Mutating a helical minibinder against an HI1506-related protein

The target is an HI1506-related protein from Gammaproteobacteria, or possibly one domain of it: MSKVLVIYAVAALAGTFRRAGTTFTTEGVAFPEGHFSPEQLNAINAEKRLSVREVEASAVPETVDTRLLEAAAARKANEKGQAKKGEGNAPTAETLDQAFALLDKSNNDHFTATGLPQLDALSRLLSRPVKAAERDPAWAEFVAKQSATNQQGAE

The starting binder has 93 residues: SYYKRRVRRLLIRILRLLVIADASPDPAPYFRRIVRALRRVIRVALLLGDVSRRRVRRIRRLARRMIRKIEGGDHEDADGYQDTVDAIAEGLN

Predicted structure:
Amino acid sequence: MSKVLVIYAVAALAGTFRRAGTTFTTEGVAFPEGHFSPEQLNAINAEKRLSVREVEASAVPETVDTRLLEAAAARKANEKGQAKKGEGNAPTAETLDQAFALLDKSNNDHFTATGLPQLDALSRLLSRPVKAAERDPAWAEFVAKQSATNQQGAE
Amino acid sequence: SYYKRRVRRLLIRILRLLVIADASPDPAPYFRRIVRALRRVIRVALLLGDVSRRRVRRIRRLARRMIRKIEGGDHEDADGYQDTVDAIAEGLN
């Protein structure tokens, strides 16, 4: 049985509360193991307006938002399918810049229709969840570096 | 009171806009709307007859500080903005 975190916003003005780059709700949100960094967990545990509960995945209340937990489970199932081909569990990339460099622009699994890196593809390469708020500034910087490198040569 | 409720509605709007901005690849339009709502908080706070003048000054100071950070380009401090909005709401009590 695996443990998950269920986090509730307590007495939240708009029914939401934001900490550690994440929005929580009074109904609760479930998170897979390893979703938060140690620094993020410290901030979450220190916040009086958040109630943190570690529970068995089977014991998560029905009212709790499990969509993130379900998405992570789907990614793990997909990775096991790929692992049958001998691909390891270790991250293929250590940074977003490395992950961006590994993407294939002709591959629809790597890029959205609008040309942004797929969050799922980045998460697989880094072996951690990647949000749009993290991806977007990093991608803009990566593209700017690529433009500068093409004009000035490799730095 | 009527003006307390108006300020609370503005604060709820600001928090909802912060959630939307966090999910957006281009948060700037949402932050412009947040600034407009904060400016309204500053004006409506002058009409709070049932809140001490010291609390009104604090509410207005917090709102102005948040505006300055946003207009200075800080679209990344959503956690700090959450704290500022909550502090304004506590000043109404």

The site combines a largely nonpolar patch, target Leu13, Ala14 and Phe17, with the basic side chains of target Arg18, Arg19 and Arg49. Phe17 to Arg19 lie in a strand, the others in loops. The binder meets them with helices 1 and 4. All structures and outcomes here are computed predictions, with no affinity measurements behind them. Each step mutates the best design so far, called the reference, and is compared with it.

Step 1 makes D22G in helix 1 and D83I and D86A in helix 4. Binder Asp22 forms a salt bridge with target Arg18, Asp83 with target Arg19 and Arg49, and Asp86 with target Arg49. The variant is predicted to bind less tightly and is dropped. It has no reliable pose, plausibly because the arginines lose several acidic partners at once.

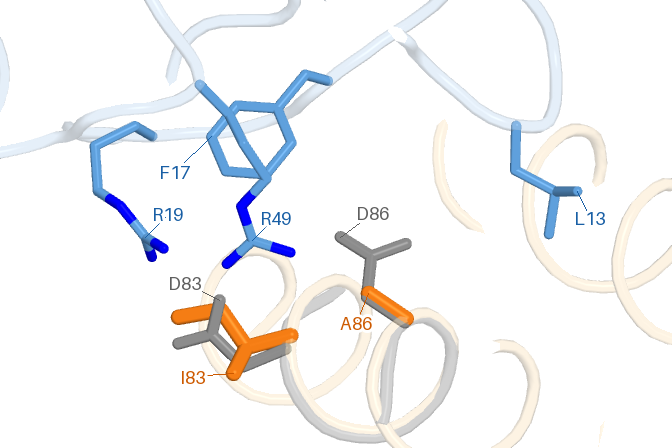
D83I and D86A laid onto the earlier pose near target Leu13, Phe17, Arg19 and Arg49, with old side chains gray, new ones orange and target residues blue. Throughout, dashed lines are the polar contacts of just the one model drawn; the text goes by what most predictions agree on, which may be fewer bonds.

Step 2 combines L11A, A23E and A78L. In helix 1, Leu11 rests on target Leu13 and Ala23 has no steady partner; in helix 4, Ala78 meets target Arg18. The change helps predicted binding, and all three mutations enter the reference. Binder Ala11 only grazes Leu13, Glu23 stays free, and Leu78 lies against Arg18. Leucine may cover the arginine's aliphatic stem better, though its contribution is not isolated.

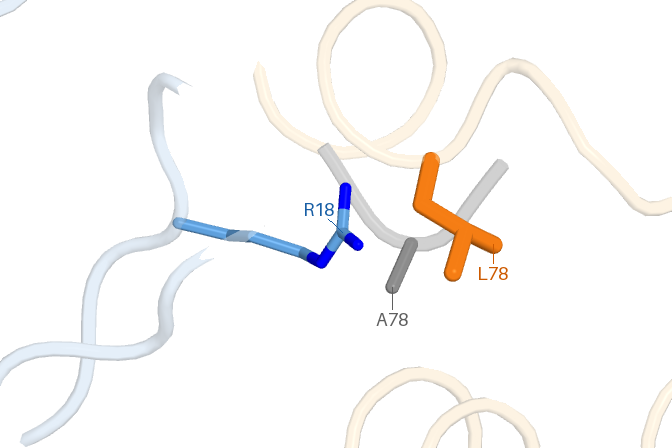
A78L beside target Arg18.

Step 3, D22E with D86E, lengthens the acids paired with target Arg18 and Arg49. The prediction is a worse binder, so the reference stands. No dependable pose emerges although charge is conserved, suggesting that carboxylate placement matters at one or both positions.

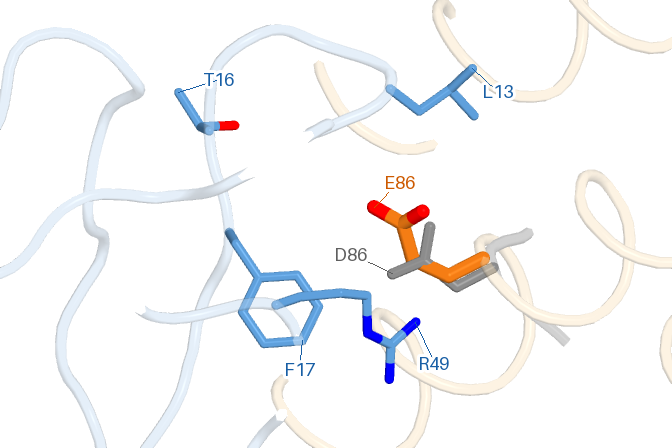
D86E near target Leu13, Thr16, Phe17 and Arg49.

Step 4 makes R8M, R16P and D79A. In helix 1, Arg8 touches target Leu13 and Arg16 has no steady contact. Asp79, in helix 4, pairs with target Arg18, touches Arg19 and hydrogen-bonds to the Ala20 backbone. Modeling suggests a large loss of affinity, and the variant is discarded. Its placement is uncertain; either the missing acid or a proline within a helix could be responsible.

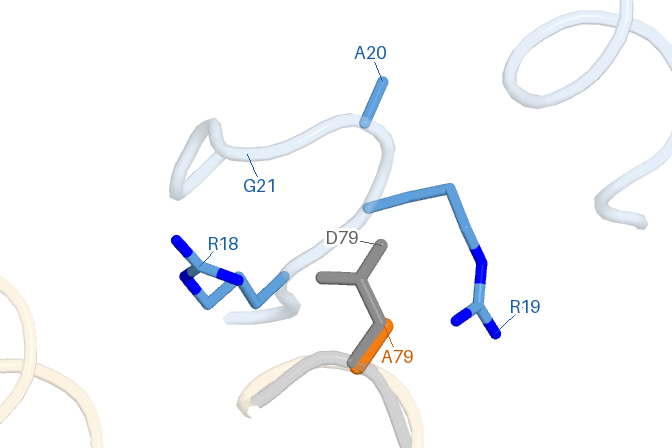
D79A laid onto the earlier pose near target Arg18, Arg19, Ala20 and Gly21.

Step 5 pairs H75L, at a loop position without steady contact, with D86Y, which replaces an acid bridging to target Arg49. The variant is predicted to bind far more tightly and becomes the reference. Binder Leu75 stays free, while Tyr86 lies against target Leu13, Phe17 and Arg49 and hydrogen-bonds to the Leu13 backbone. Binder Glu90 gains salt bridges to target Lys48 and Arg49 as binder Asp83 releases Arg49. Tyrosine probably suits this spot because its ring covers nonpolar surface while its hydroxyl can reach the backbone.

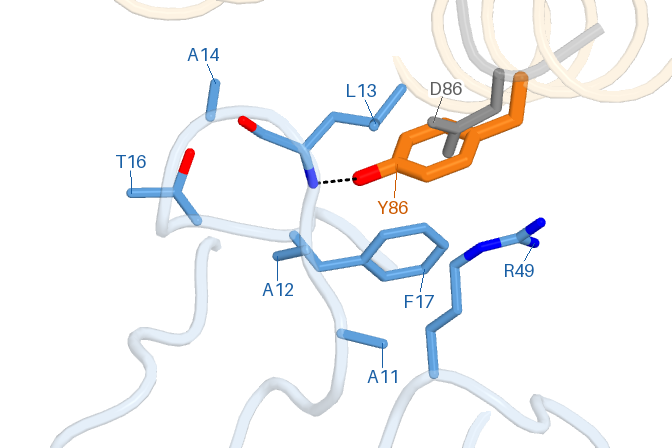
D86Y among target Leu13, Phe17, Arg49 and their neighbors.

Step 6 makes E23P in helix 1 and K69R in helix 3, where neither residue steadily touches the target. The change is about neutral for predicted binding and is not kept. Binder Asp22 now also nestles against target Arg18, but both new residues remain unengaged, which may explain the indifference.

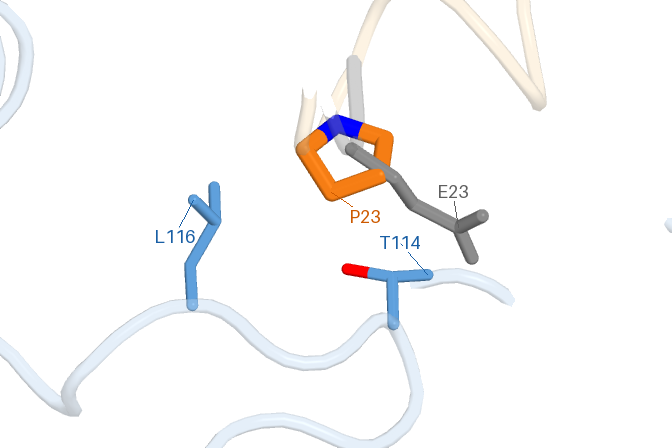
E23P near target Thr114 and Leu116, with the old binder laid onto the new pose.

Step 7 makes L78M and Q82V in helix 4. Binder Leu78 touches target Arg18; binder Gln82 lies against target Phe17 and Arg18 and hydrogen-bonds to the latter's backbone. The computed verdict is a far worse binder, and the reference stays. Binder Met78 still meets Arg18, but Val82 keeps only Phe17. Valine's side chain cannot bond to the strand, a likely cost that a new bond from binder Tyr86 to the target Thr16 backbone does not offset.

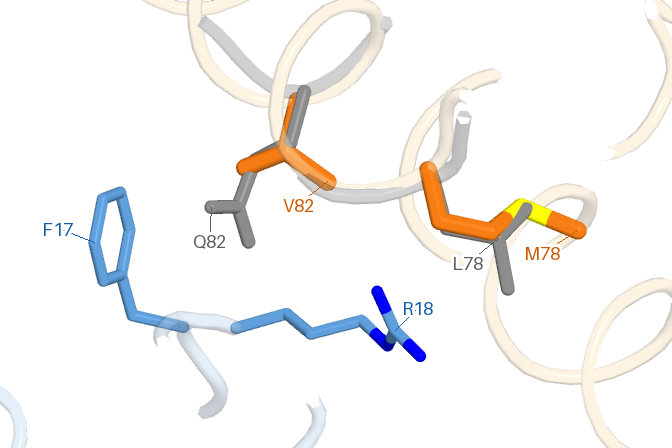
Q82V and L78M beside target Phe17 and Arg18.

Step 8 combines R16M, at a residue grazing target Ala14, with Q82L, at the glutamine bonded to the target strand. Modeling suggests that the binder loses much affinity, and neither mutation is kept. The pose is unresolved. Leucine is near glutamine in size, so this again points to the polar amide.

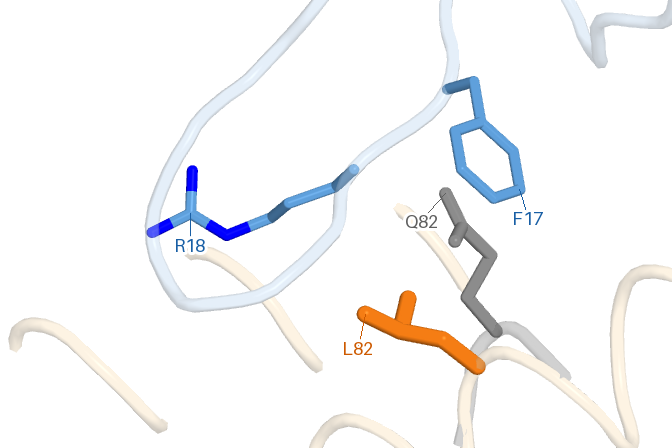
Q82L beside target Phe17 and Arg18.

Step 9 makes I12L, R16E and E90D. In helix 1, Ile12 touches target Leu13 and Arg16 grazes target Ala14; in helix 4, Glu90 bridges target Lys48 and Arg49. The variant is expected to bind less tightly and is set aside. Binder Leu12 reaches Leu13 and Ala14, Glu16 still grazes Ala14, and binder Leu15 loses that alanine. Binder Asp90 holds only Arg49, perhaps being too short to span both charges.

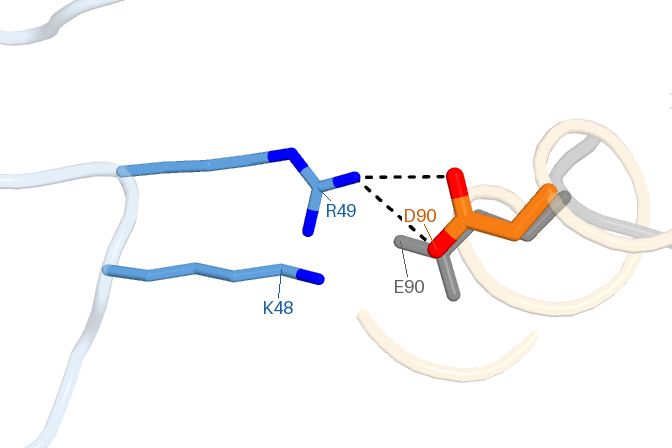
E90D beside target Lys48 and Arg49.

Step 10 makes P25K, D79Y and Y86V. Binder Pro25, in a loop, brushes target Asp136, Asp79 pairs with target Arg18, and Tyr86 covers target Leu13, Phe17 and Arg49. The change greatly hurts predicted binding and is dropped. No trustworthy pose remains, plausibly because both a salt bridge and the tyrosine's contacts are removed.

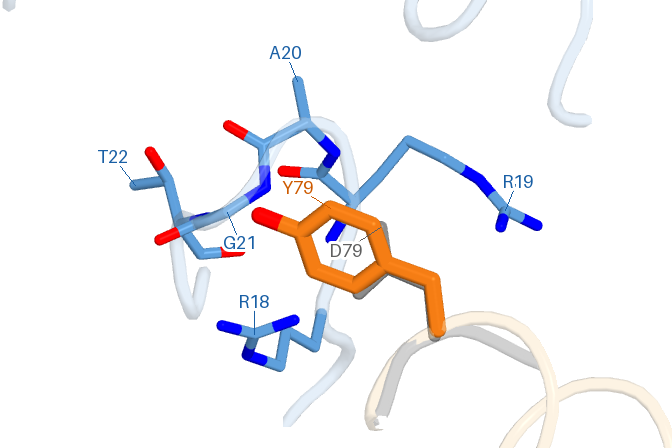
D79Y laid onto the earlier pose near target Arg18 through Thr22.

Step 11 brings L15F, L78E and D79W. Binder Leu15, in helix 1, rests on target Leu13 and Ala14, while binder Leu78 and Asp79 engage target Arg18. The prediction is a far worse binder, leaving the reference unchanged. The variant cannot be placed reliably. An acid at 78 apparently fails to replace the one at 79, although the bulky rings may also crowd the interface.

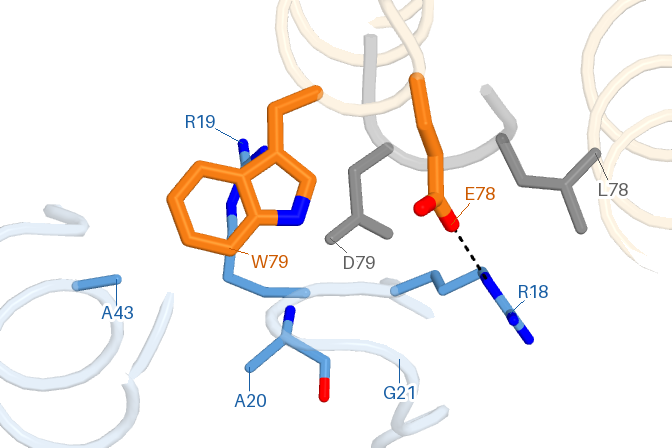
D79W and L78E near target Arg18 through Gly21 and Ala43.

Step 12, L78W with D79Q, alters the same two partners of target Arg18. Modeling suggests a steep fall in affinity, and the variant is discarded. The binder shifts, with its Trp78 on target Arg18 and its Gln79 on target Arg19. The salt bridge is gone, a probable cause given that every variant lacking Asp79 fares badly, though none changes it alone.

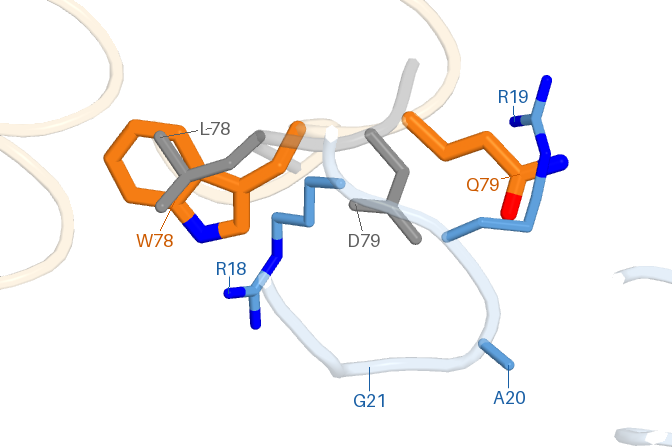
D79Q and L78W near target Arg18 through Gly21.

Step 13 joins R54Y, at a helix 3 position without steady contact, to Y86D, which removes the ring from target Leu13, Phe17 and Arg49. The variant is predicted to bind far less tightly and is not retained. Binder Tyr54 is unengaged, and binder Asp86 and Asp83 pair with Arg49 in place of Glu90. This mirrors step 5 and supports Tyr86 as the source of that gain.

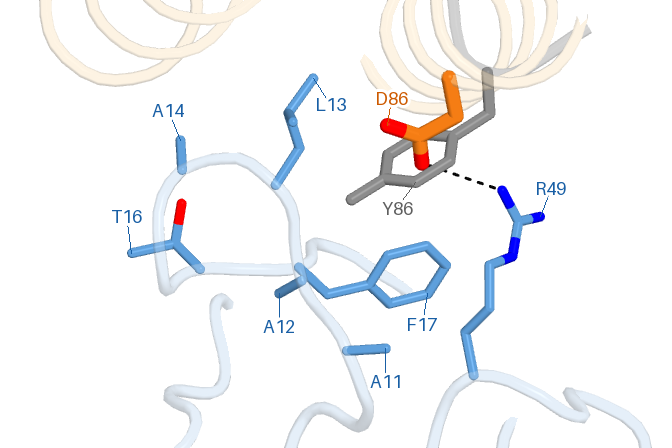
Y86D among target Leu13, Phe17, Arg49 and their neighbors.

Step 14 makes A11L in helix 1, restoring the starting residue, and I42A in helix 2. Neither old residue has a steady target partner. The change helps predicted binding, and both mutations join the reference. The new residues have no steady partners either, so contacts do not explain the gain.

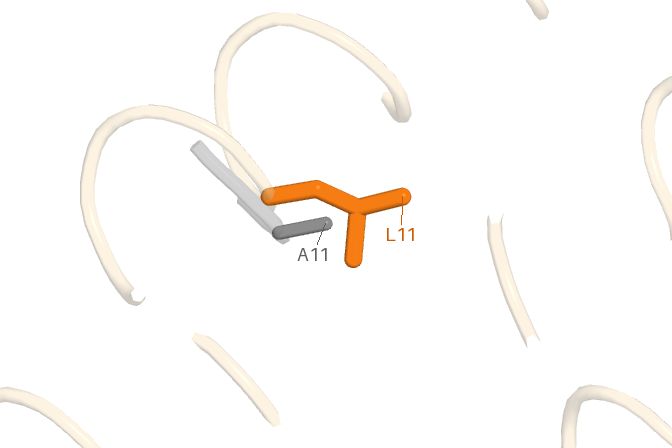
A11L, with no target residue close enough to be drawn.

Step 15 makes L78Y, at the leucine on target Arg18, and Y86S, at the ring on target Leu13, Phe17 and Arg49. The computed result is a worse binder, and the reference holds. In a shifted pose, binder Tyr78 still meets Arg18, Ser86 only hydrogen-bonds to Arg49, and Glu90 loses its salt bridges. Binder Asp83 moves away from the like charge of target Glu47, but that relief seems too small to repay the lost ring.

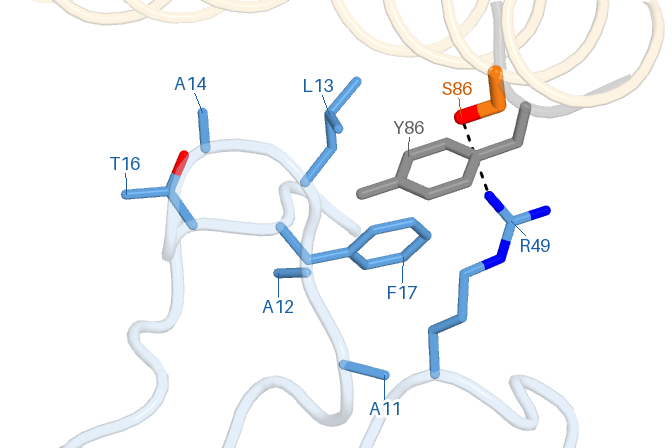
Y86S among target Leu13, Phe17, Arg49 and their neighbors.

Step 16 combines E23A, at an unengaged position, with L78Y, again facing target Arg18. Modeling suggests that the binder roughly retains its affinity, and the reference is unchanged. Binder Ala23 stays free and Tyr78 lies against Arg18. This tolerance implicates Y86S in the preceding loss.

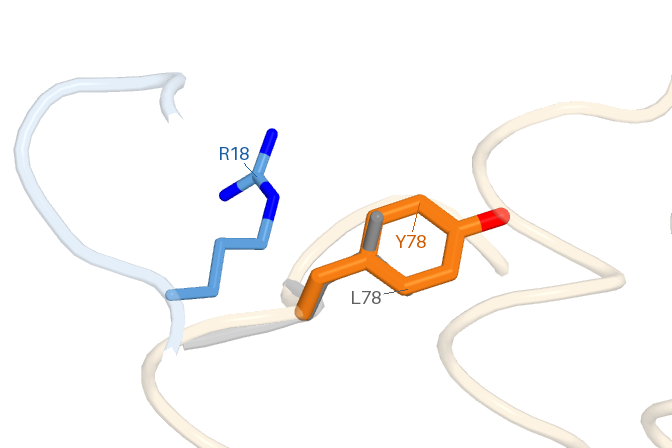
L78Y beside target Arg18.

Step 17 makes I12L and D22Q, where binder Ile12 touches target Leu13 and binder Asp22 pairs with target Arg18. The variant is predicted to bind less tightly and is dropped. Binder Leu12 adds target Ala14, and Gln22 trades the salt bridge for hydrogen bonds to target Arg18 and Thr23. The lost charge is a likely cause, but I12L also figures in the loss at step 9.

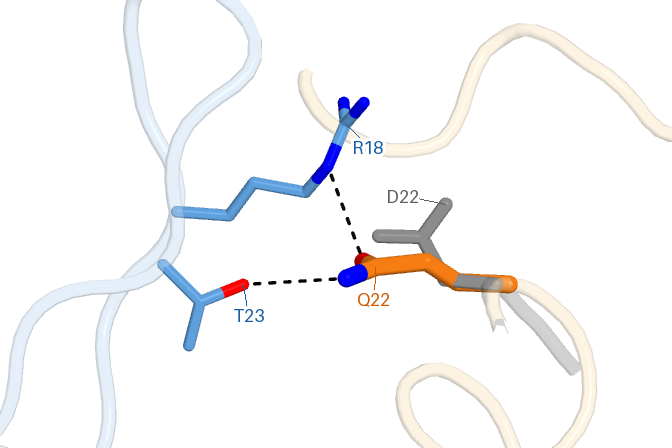
D22Q beside target Arg18 and Thr23.

The best design overall comes from step 14. It carries A23E, I42A, H75L, A78L and D86Y, has a confidently modeled interface, and is predicted to bind far better than the start: SYYKRRVRRLLIRILRLLVIADESPDPAPYFRRIVRALRRVARVALLLGDVSRRRVRRIRRLARRMIRKIEGGDLEDLDGYQDTVYAIAEGLN

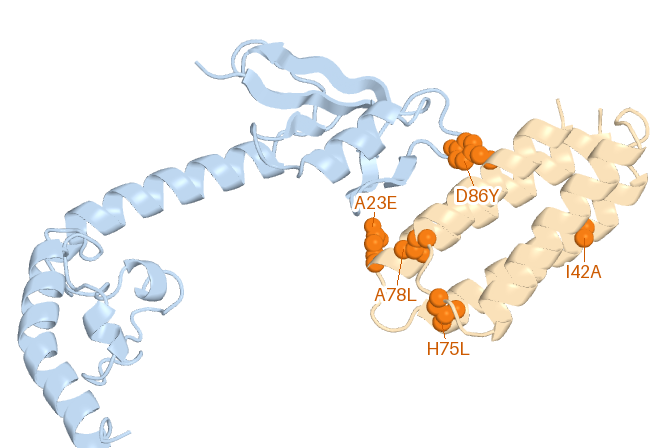
The whole final complex, with the target pale blue, the binder pale orange and side chains that differ from the start as orange spheres.

The predictions favor a binder that surrounds the target's basic residues with acids and covers the nonpolar patch beside them. The clearest preference is for binder Tyr86, against target Leu13, Phe17 and Arg49. Along the same helix, they favor Gln82 for its bond to the target Arg18 backbone, Asp79 and probably Asp83 for the target's strand arginines, and Glu90 for its reach to target Lys48 and Arg49. Binder position 78 accepts leucine or tyrosine against target Arg18. In helix 1, Asp22 supplies another charge for that arginine, while Ile12 and Leu15 cover target Leu13.

Although mutations always come in groups here, the predictions argue against neutralizing binder Asp22 or Asp79, altering the length of the acids at 22 or 90, making position 82 nonpolar, or putting a small side chain at 86.